Scientist: The target is a YbaB/EbfC DNA-binding family protein from Mycobacteriaceae, with this sequence: MTGLADRVVARIARQRDLLHSLNEHCDAIRVRATTRNRAVSVEVDAMGGLTDLTLGSAATQLSPNDLSELIVNIGQTAAKAALSRRDQLVAQFRAEFDQLRADPSDEPHGNPT

The starting nanobody, numbered sequentially along its chain, is: QVQLVESGGGLVQAGGSLRLSCAASGRTVSRYDMGWFRQAQGKEREFVATITRRDGSTYYTNSVKGRFTISRDDATNTVYLQMNSLKPEDTAIYYCAAGRWIVTEDFLIEINTYYWGQGTQVTVSS

Predicted starting complex, target first:
């Protein structure tokens, strides 16, 4: 009674813990993109939402149209990077989750510290 | 965990050179994108240079391009910043950092910075 049932319960608990860990790591994603001359710096969250925008002195040398276009471009670039990082975390989760389905005694394989 | 210790800072006259070193302990520098940041008094910390973990590509902020060279030595687990043709504007505390970054022609994208060193002072006199 305790062998198989205990292994199933343990596997379900570890799967739940992996899901919580994935959510925490995804929610912590913050990506900052900065132009090489530091005219514009943006930060985005895990969903690509803008959380910060900083303009440096070099930004004053741009026309309003050029500055607007640069902000949109750098924001889109940062968002793409954030979503790519999220995809990497999801892929790692799926690999560890699949190992738990096959063998609940295996340790998850995480990112290096 | 990783500890980063910078050395090689000091006082130098304009036009001179310095080589900064960043000794890492724990995991190897090859596991991270490695970089140098600097903070002048009264300013925010700014990116200076990075060397990527995948292919060793190097990227520099525009104000140091052509004057500074970042490199790494996996055998000694150390990252270097060779600073030539120093200007008074280069005066700052220089920090070594380990993180995950993407560098394009136009942008530096900082996904994470995991570890920071304590910093080493570089002062360039006129």
């Amino acid at each position: 009674m305790t062998g198989l049932a205990d292994r199933v319960v343990a596997r379900i608990a570890r799967q739940r813990d992996l899901l919580h860990s994935l959510n925490e790591h995804c929610d912590a994603i913050r990506v900052r993109a900065t132009t090489r001359n530091r005219a514009v710096s943006v930060e985005v969250d895990a969903m690509g939402g803008l959380t910060d925008l900083t303009l440096g002195s070099a930004a004053t040398q741009l026309s309003p149209n050029d500055l607007s276009e640069l902000i949109v471009n750098i924001g889109q670039t940062a968002a793409k990077a954030a979503l790519s990082r999220r995809d990497q975390l999801v892929a790692q989760f799926r690999a560890e989750f699949d190992q738990l389905r096959a063998d609940p005694s295996d340790e998850p394989h995480g990112n290096p510290t | 965990q990783v500890q980063l210790v910078e050395s090689g800072g000091g006082l130098v006259q304009a036009g001179g050179s310095l080589r900064l070193s960043c000794a890492a302990s724990g995991r190897t520098v090859s596991r991270y994108d490695m970089g140098w940041f600097r903070q002048a008094q009264g300013k925010e910390r700014e990116f200076v240079a990075t060397i990527t973990r995948r292919d060793g590509s190097t990227y520099y902020t525009n104000s140091v391009k052509g004057r500074f060279t970042i490199s790494r030595d996996d055998a000694t687990n150390t990252v270097y910043l060779q600073m030539n043709s120093l200007k008074p504007e280069d005066t700052a505390i220089y920090y070594c950092a380990a993180g995950r970054w993407i560098v394009t022609e136009d942008f530096l994208i900082e996904i994470n910075t995991y570890y920071w060193g304590q910093g080493t002072q570089v002062t360039v006199s006129s």

Colleague: All structures and binding outcomes here are computed predictions, with no measurements behind them.

Scientist: What does D106E, in the binder's CDR3, do?

Colleague: Predicted affinity increases. Aspartate and glutamate both make a backbone-to-backbone hydrogen bond with target R36. Binder Y60 gains a backbone hydrogen bond to that arginine while E105 loses its own, and binder I109 leaves target A33. The longer acidic side chain may fit better beside this basic loop, though the contacts show no clear cause. D106E is carried forward.

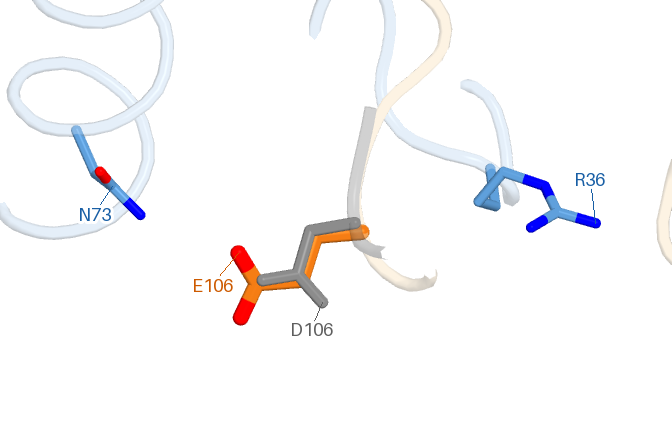
D106E near target R36 and N73, with the old side chain in gray, the new one in orange and target residues in blue. Throughout, dashed lines are the polar contacts of just the one model drawn; only those that persist from model to model count as bonds in the text.

Scientist: And E110Q, further along CDR3?

Colleague: Predicted binding is about the same. Glutamine removes the charge but preserves the backbone pairing with R32, on a target strand. Binder Y114 gains a hydrogen bond to target R85, while binder F107 loses its packing against target N73. The best design so far keeps E110.

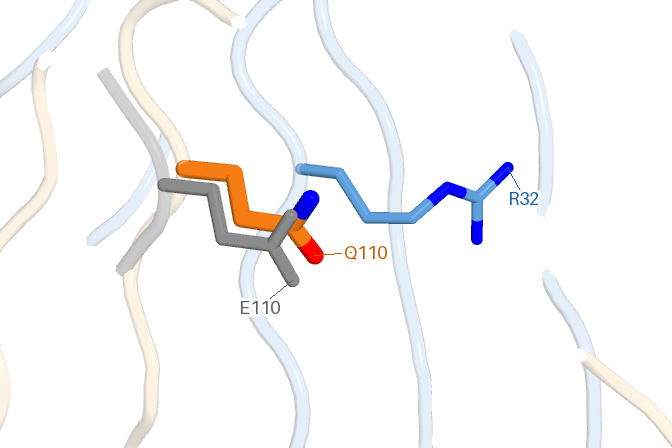
E110Q beside target R32.

Scientist: What about E110G at the same position?

Colleague: Predicted affinity is far lower. Glutamate's backbone pairs with target R32, whereas this candidate cannot be placed reliably on the target. Glycine's flexibility may make the extended shape needed for pairing harder to hold.

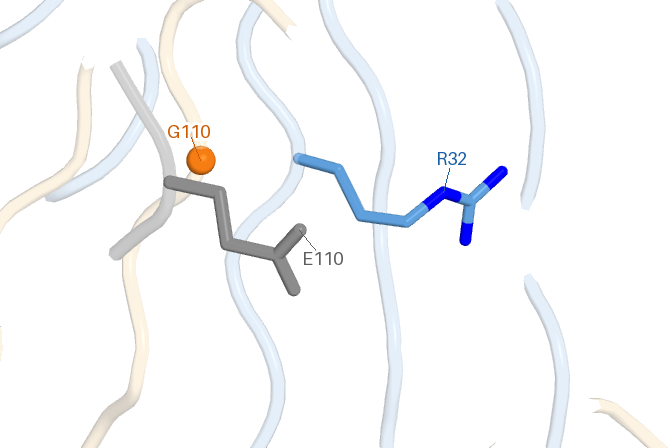
E110G beside target R32.

Scientist: How does T104S, also in CDR3, fare?

Colleague: It underperforms the best design so far in silico. T104 makes a backbone hydrogen bond to target R36, and with serine the binder's placement becomes uncertain. Serine retains the hydroxyl but lacks threonine's branching methyl group, which may help shape the loop.

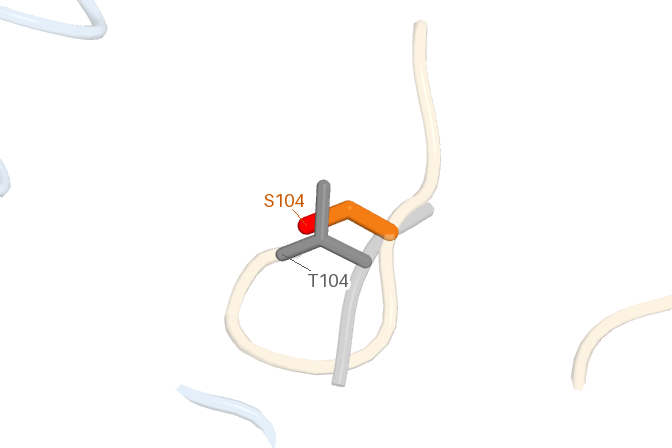
T104S, with no target residue close enough to draw.

Scientist: What happens with Y59N in CDR2?

Colleague: Predicted binding is stronger, and the mutation is kept. Y59 rests against target R36 in the starting design, but has no lasting target contact once D106E is present. The smaller, polar asparagine has none either, so the contacts do not explain the gain.

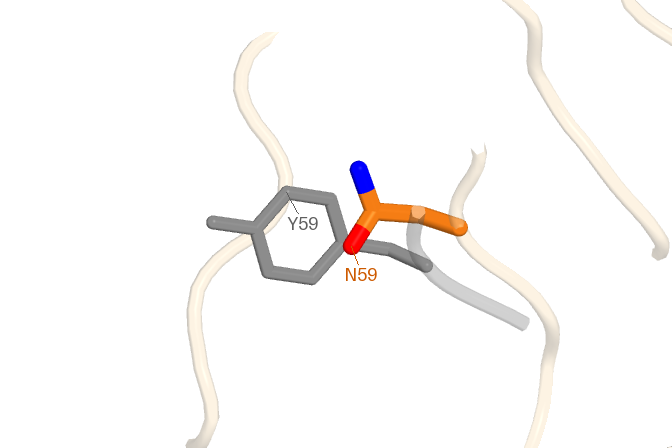
Y59N, with no target residue close enough to draw.

Scientist: Suppose a candidate combines R31T in CDR1 with Y114D in CDR3.

Colleague: Predicted affinity is essentially unchanged, and neither mutation is kept. Binder position 31 has no consistent target contact with either side chain. Y114 only grazes target R85, and aspartate forms no stable interaction despite its complementary charge. In this design, there seems little to lose at either site.

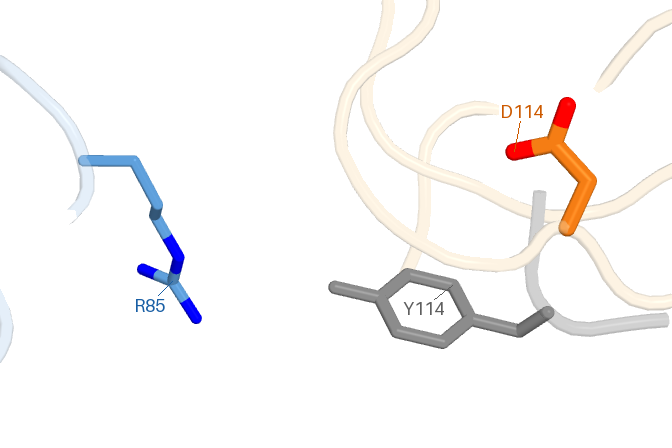
Y114D near target R85.

Scientist: What about R54I in CDR2?

Colleague: It performs about the same in silico, so R54 stays. Exchanging a positive charge for a hydrophobic branch is a substantial chemical change, but neither side chain engages the target consistently, which may be why it matters so little.

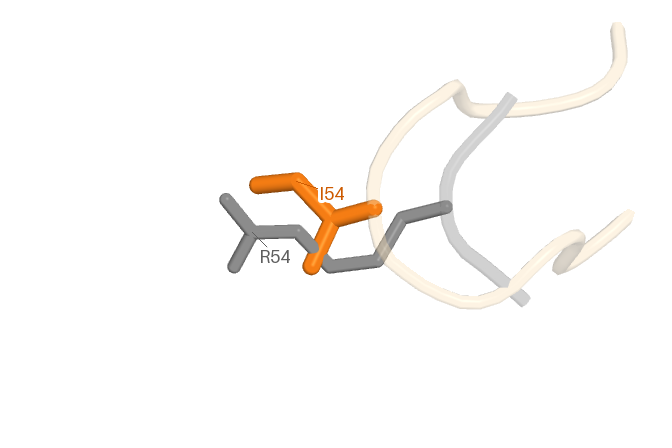
R54I, with no target residue near enough to show.

Scientist: How do V29L in CDR1 and W101F in CDR3 do together?

Colleague: This candidate is expected to be a much stronger binder. Neither position holds a target contact before or after. Elsewhere, binder F107 gains packing against target T34, and binder N112 pairs backbones with target R30 and makes a further hydrogen bond to that residue's backbone. A longer aliphatic side chain and a smaller aromatic one may let CDR3 settle further along the target strand, but their effects cannot be separated. Both join D106E and Y59N in the best design so far.

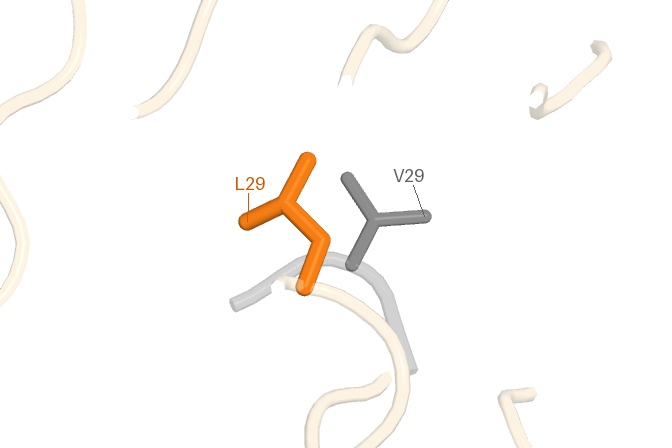
V29L, with the old binder laid onto the new pose and no target residue close enough to draw.

Scientist: What if E106D restores the original aspartate, alongside E110V?

Colleague: Predicted affinity decreases sharply. Both positions retain their backbone bonds, to target R36 and R32 respectively. However, binder Y114, which in the best design so far hydrogen bonds to the backbone of target A28 and lies against R30, loses those interactions. The pair may shift the far end of CDR3, though neither mutation can be blamed alone.

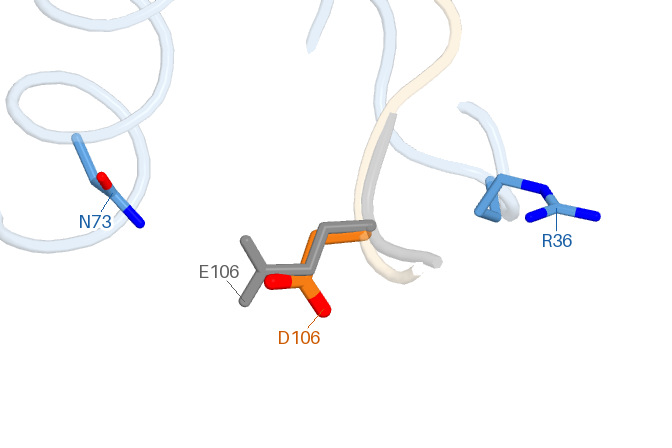
E106D near target R36 and N73.

Scientist: And the neighboring CDR3 mutations I111W and N112I?

Colleague: Predicted binding is far weaker, with no dependable model of the complex. I111 normally nestles against target V31 and R85, where strand meets helix, and N112 hydrogen bonds to the backbone of target R30. Tryptophan may be too bulky at 111, while isoleucine at 112 has no amide for side-chain hydrogen bonding. Either or both could be responsible.

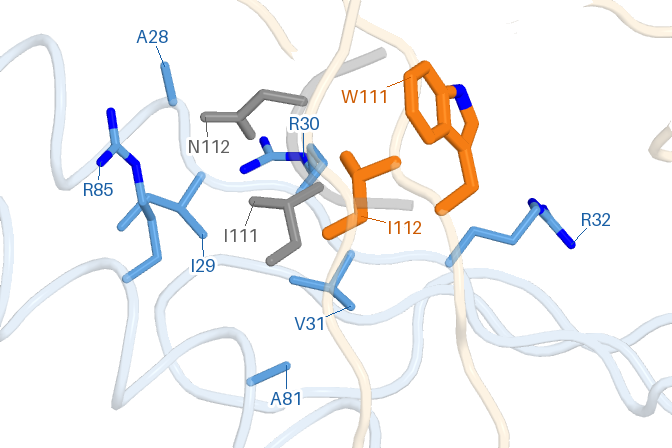
I111W and N112I laid onto the earlier design's pose, near target residues including R30, V31, A81 and R85.

Scientist: What does E110Q do in the present design?

Colleague: It underperforms by a wide margin in silico. The backbone bond to target R32 survives, but binder Y114 loses its hold on target A28 and R30. The same mutation is neutral in the earlier design, where Y114 lacks those contacts. Glutamate's charge may help maintain the newer arrangement along this arginine-rich stretch, so tolerance in one design need not transfer to another.

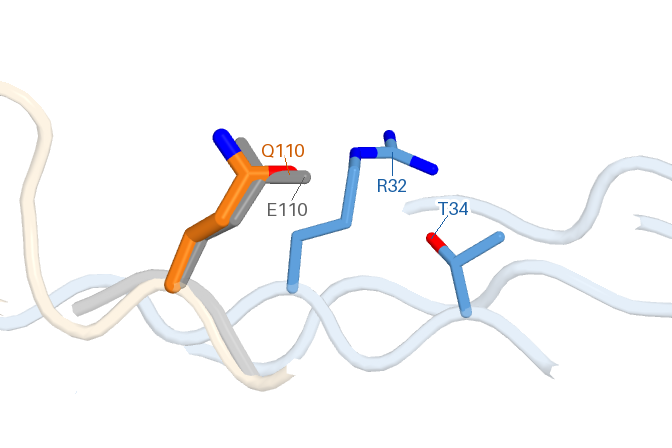
E110Q beside target R32 and T34.

Scientist: How about Y114A on its own?

Colleague: Predicted affinity is lower. Alanine gives up tyrosine's hydrogen bond to the target A28 backbone and its packing against R30, presumably because a methyl group offers neither the reach nor the hydroxyl. Binder N112 gains contact with target I29, apparently too little to compensate.

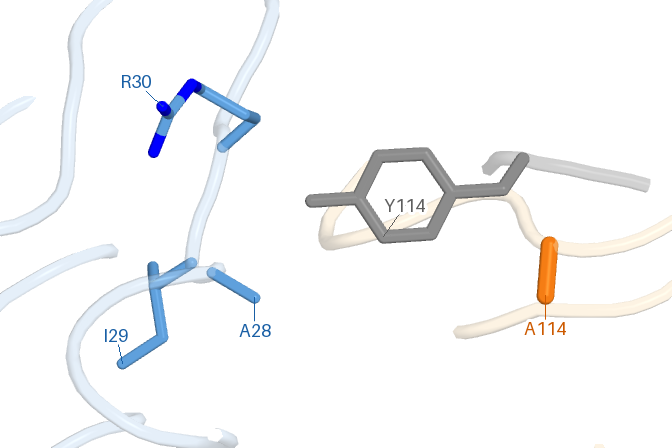
Y114A near target A28, I29 and R30.

Scientist: What comes of pairing F107Y with Y114E, both in CDR3?

Colleague: That candidate is expected to be a weaker binder. Tyrosine at 107 covers the same target residues as phenylalanine: T34 and T35 on the strand, I74 and T77 on the helix. Glutamate at 114 loses the contacts with target A28 and R30, despite being opposite in charge to the arginine. Binder I109 also leaves target T77, while binder N112 picks up target I29. The losses at 114 resemble those of Y114A, but the added hydroxyl at 107 could contribute too.

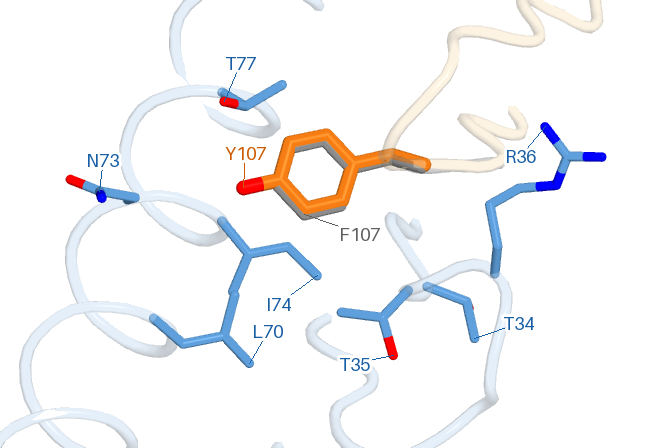
F107Y among target residues including T34, T35, I74 and T77.

Scientist: And I111V?

Colleague: Predicted affinity decreases. Valine still sits against target V31 and R85, but binder I109 loses target T77, and binder Y114 loses target A28 and R30. Isoleucine's extra carbon may set the spacing that keeps the residues on either side seated.

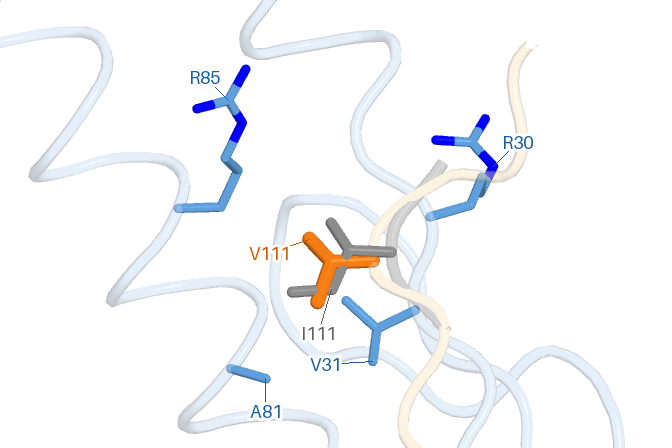
I111V near target R30, V31, A81 and R85.

Scientist: How does F107T fare with E110A?

Colleague: Predicted binding is much weaker. The small, polar threonine meets target A33 in place of the broad patch that phenylalanine spans. Alanine keeps the backbone bond to target R32, but binder Y114 again lets go of target A28 and R30. Binder N112 gains a hydrogen bond to the target A28 backbone and packing against I29. Lost ring coverage and lost charge are both plausible causes, and this candidate cannot distinguish them.

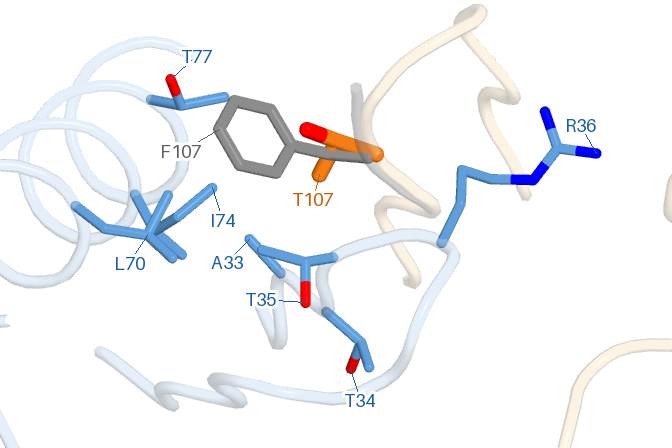
F107T among target residues including A33, T34, T35, I74 and T77.

Scientist: What about F107V alone?

Colleague: Predicted affinity holds roughly level. Valine only brushes target T34, T35, R36, I74 and T77, whereas phenylalanine lies firmly against most of them. This suggests that an aromatic ring is dispensable if the side chain stays hydrophobic and the rest of CDR3 stays in place. The best design so far retains F107.

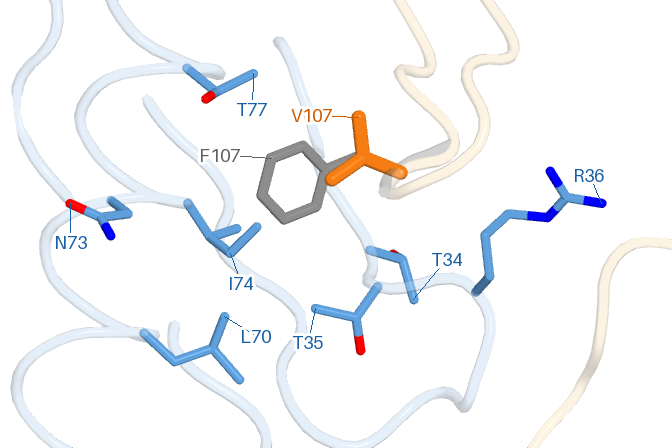
F107V among target residues including T34, T35, R36, I74 and T77.

Scientist: What does E110M do?

Colleague: It underperforms in silico. The backbone still pairs with target R32, and binder Y114 again loses target A28 and R30. Methionine is long and unbranched but uncharged, which fits a role for glutamate's charge. The contacts do not explain why it costs less than glutamine in this design.

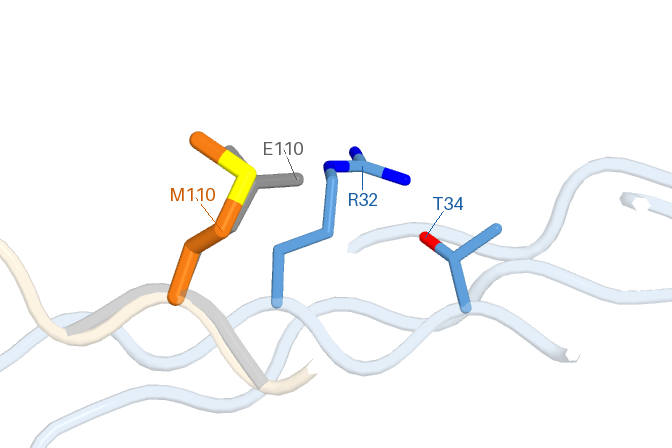
E110M beside target R32 and T34.

Scientist: And E105Y with I111N, both in CDR3?

Colleague: Predicted affinity is much lower, and the binder has no convincing placement. E105 only skims target R36, whereas I111 is seated against target V31 and R85. Putting a polar amide at that packing site seems the likelier problem, though replacing the acid at 105 with a bulky ring may also matter.

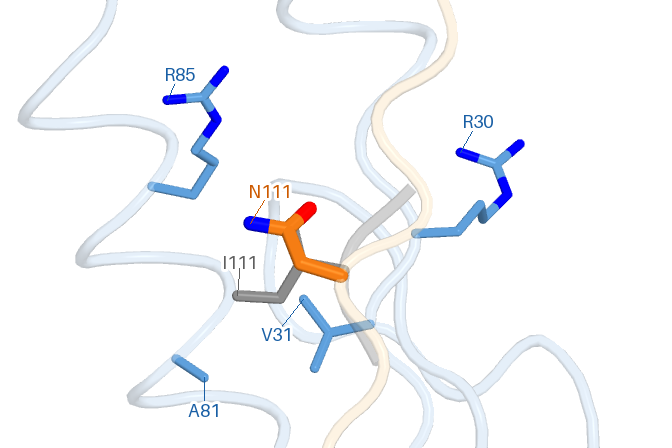
I111N near target R30, V31, A81 and R85.

Scientist: What happens with Y114L?

Colleague: The candidate is expected to be a far weaker binder. Leucine keeps neither of tyrosine's contacts with target A28 and R30, and binder N112 also loses a hydrogen bond to the R30 backbone. Hydrophobic bulk alone seems insufficient here, and the disturbance at N112 may explain why leucine costs more than alanine.

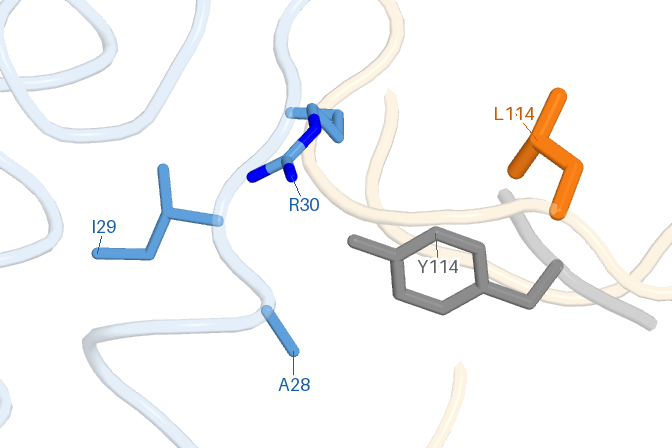
Y114L near target A28, I29 and R30.

Scientist: Which design comes out best overall?

Colleague: The one carrying V29L, Y59N, W101F and D106E, which has a confidently modelled interface and far stronger predicted binding than the start. Its sequence is: QVQLVESGGGLVQAGGSLRLSCAASGRTLSRYDMGWFRQAQGKEREFVATITRRDGSTNYTNSVKGRFTISRDDATNTVYLQMNSLKPEDTAIYYCAAGRFIVTEEFLIEINTYYWGQGTQVTVSS

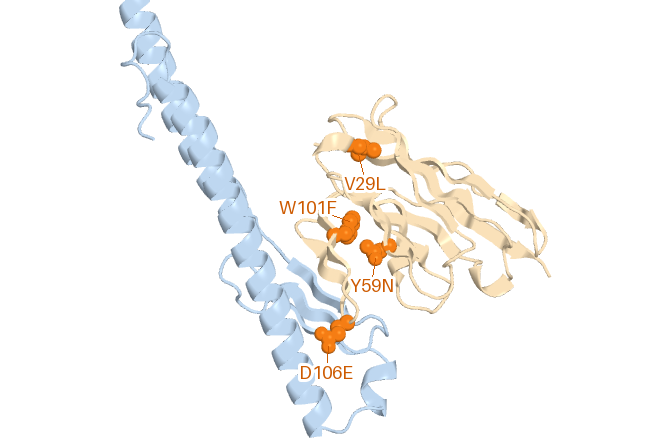
The whole final complex, with the target in pale blue, the binder in pale orange and side chains that differ from the start as orange spheres.

Scientist: So what does this target want from a binder?

Colleague: The predictions favor an extended CDR3 running along the target strand, with the backbones of binder E106, L108, E110 and N112 pairing with target R36, T34, R32 and R30 respectively. Binder T104 adds a backbone bond to target R36. In the framework, E44 forms a salt bridge with target R38, which binder R45 and E46 also contact.

Between the paired residues, the predictions favor hydrophobic side chains reaching toward the target helix: binder F107 against target T34, T35, I74 and T77, binder I109 against T77, and binder I111 against V31 and R85. Valine is tolerated at 107 but falls short at 111. At the end of this stretch, tyrosine at 114 is preferred, offering a ring for target R30 and a hydrogen bond to the backbone of A28.

Side chains also matter where the contact runs through the backbone, with threonine favored at binder 104 and glutamate at 106 and 110. Away from direct contact, the predictions support keeping N59 and the L29 and F101 pair. They argue against glycine in the paired segment and, once CDR3 is fully seated, against neutralizing E110, changing the size or polarity of I111, or replacing Y114 with a small or aliphatic side chain.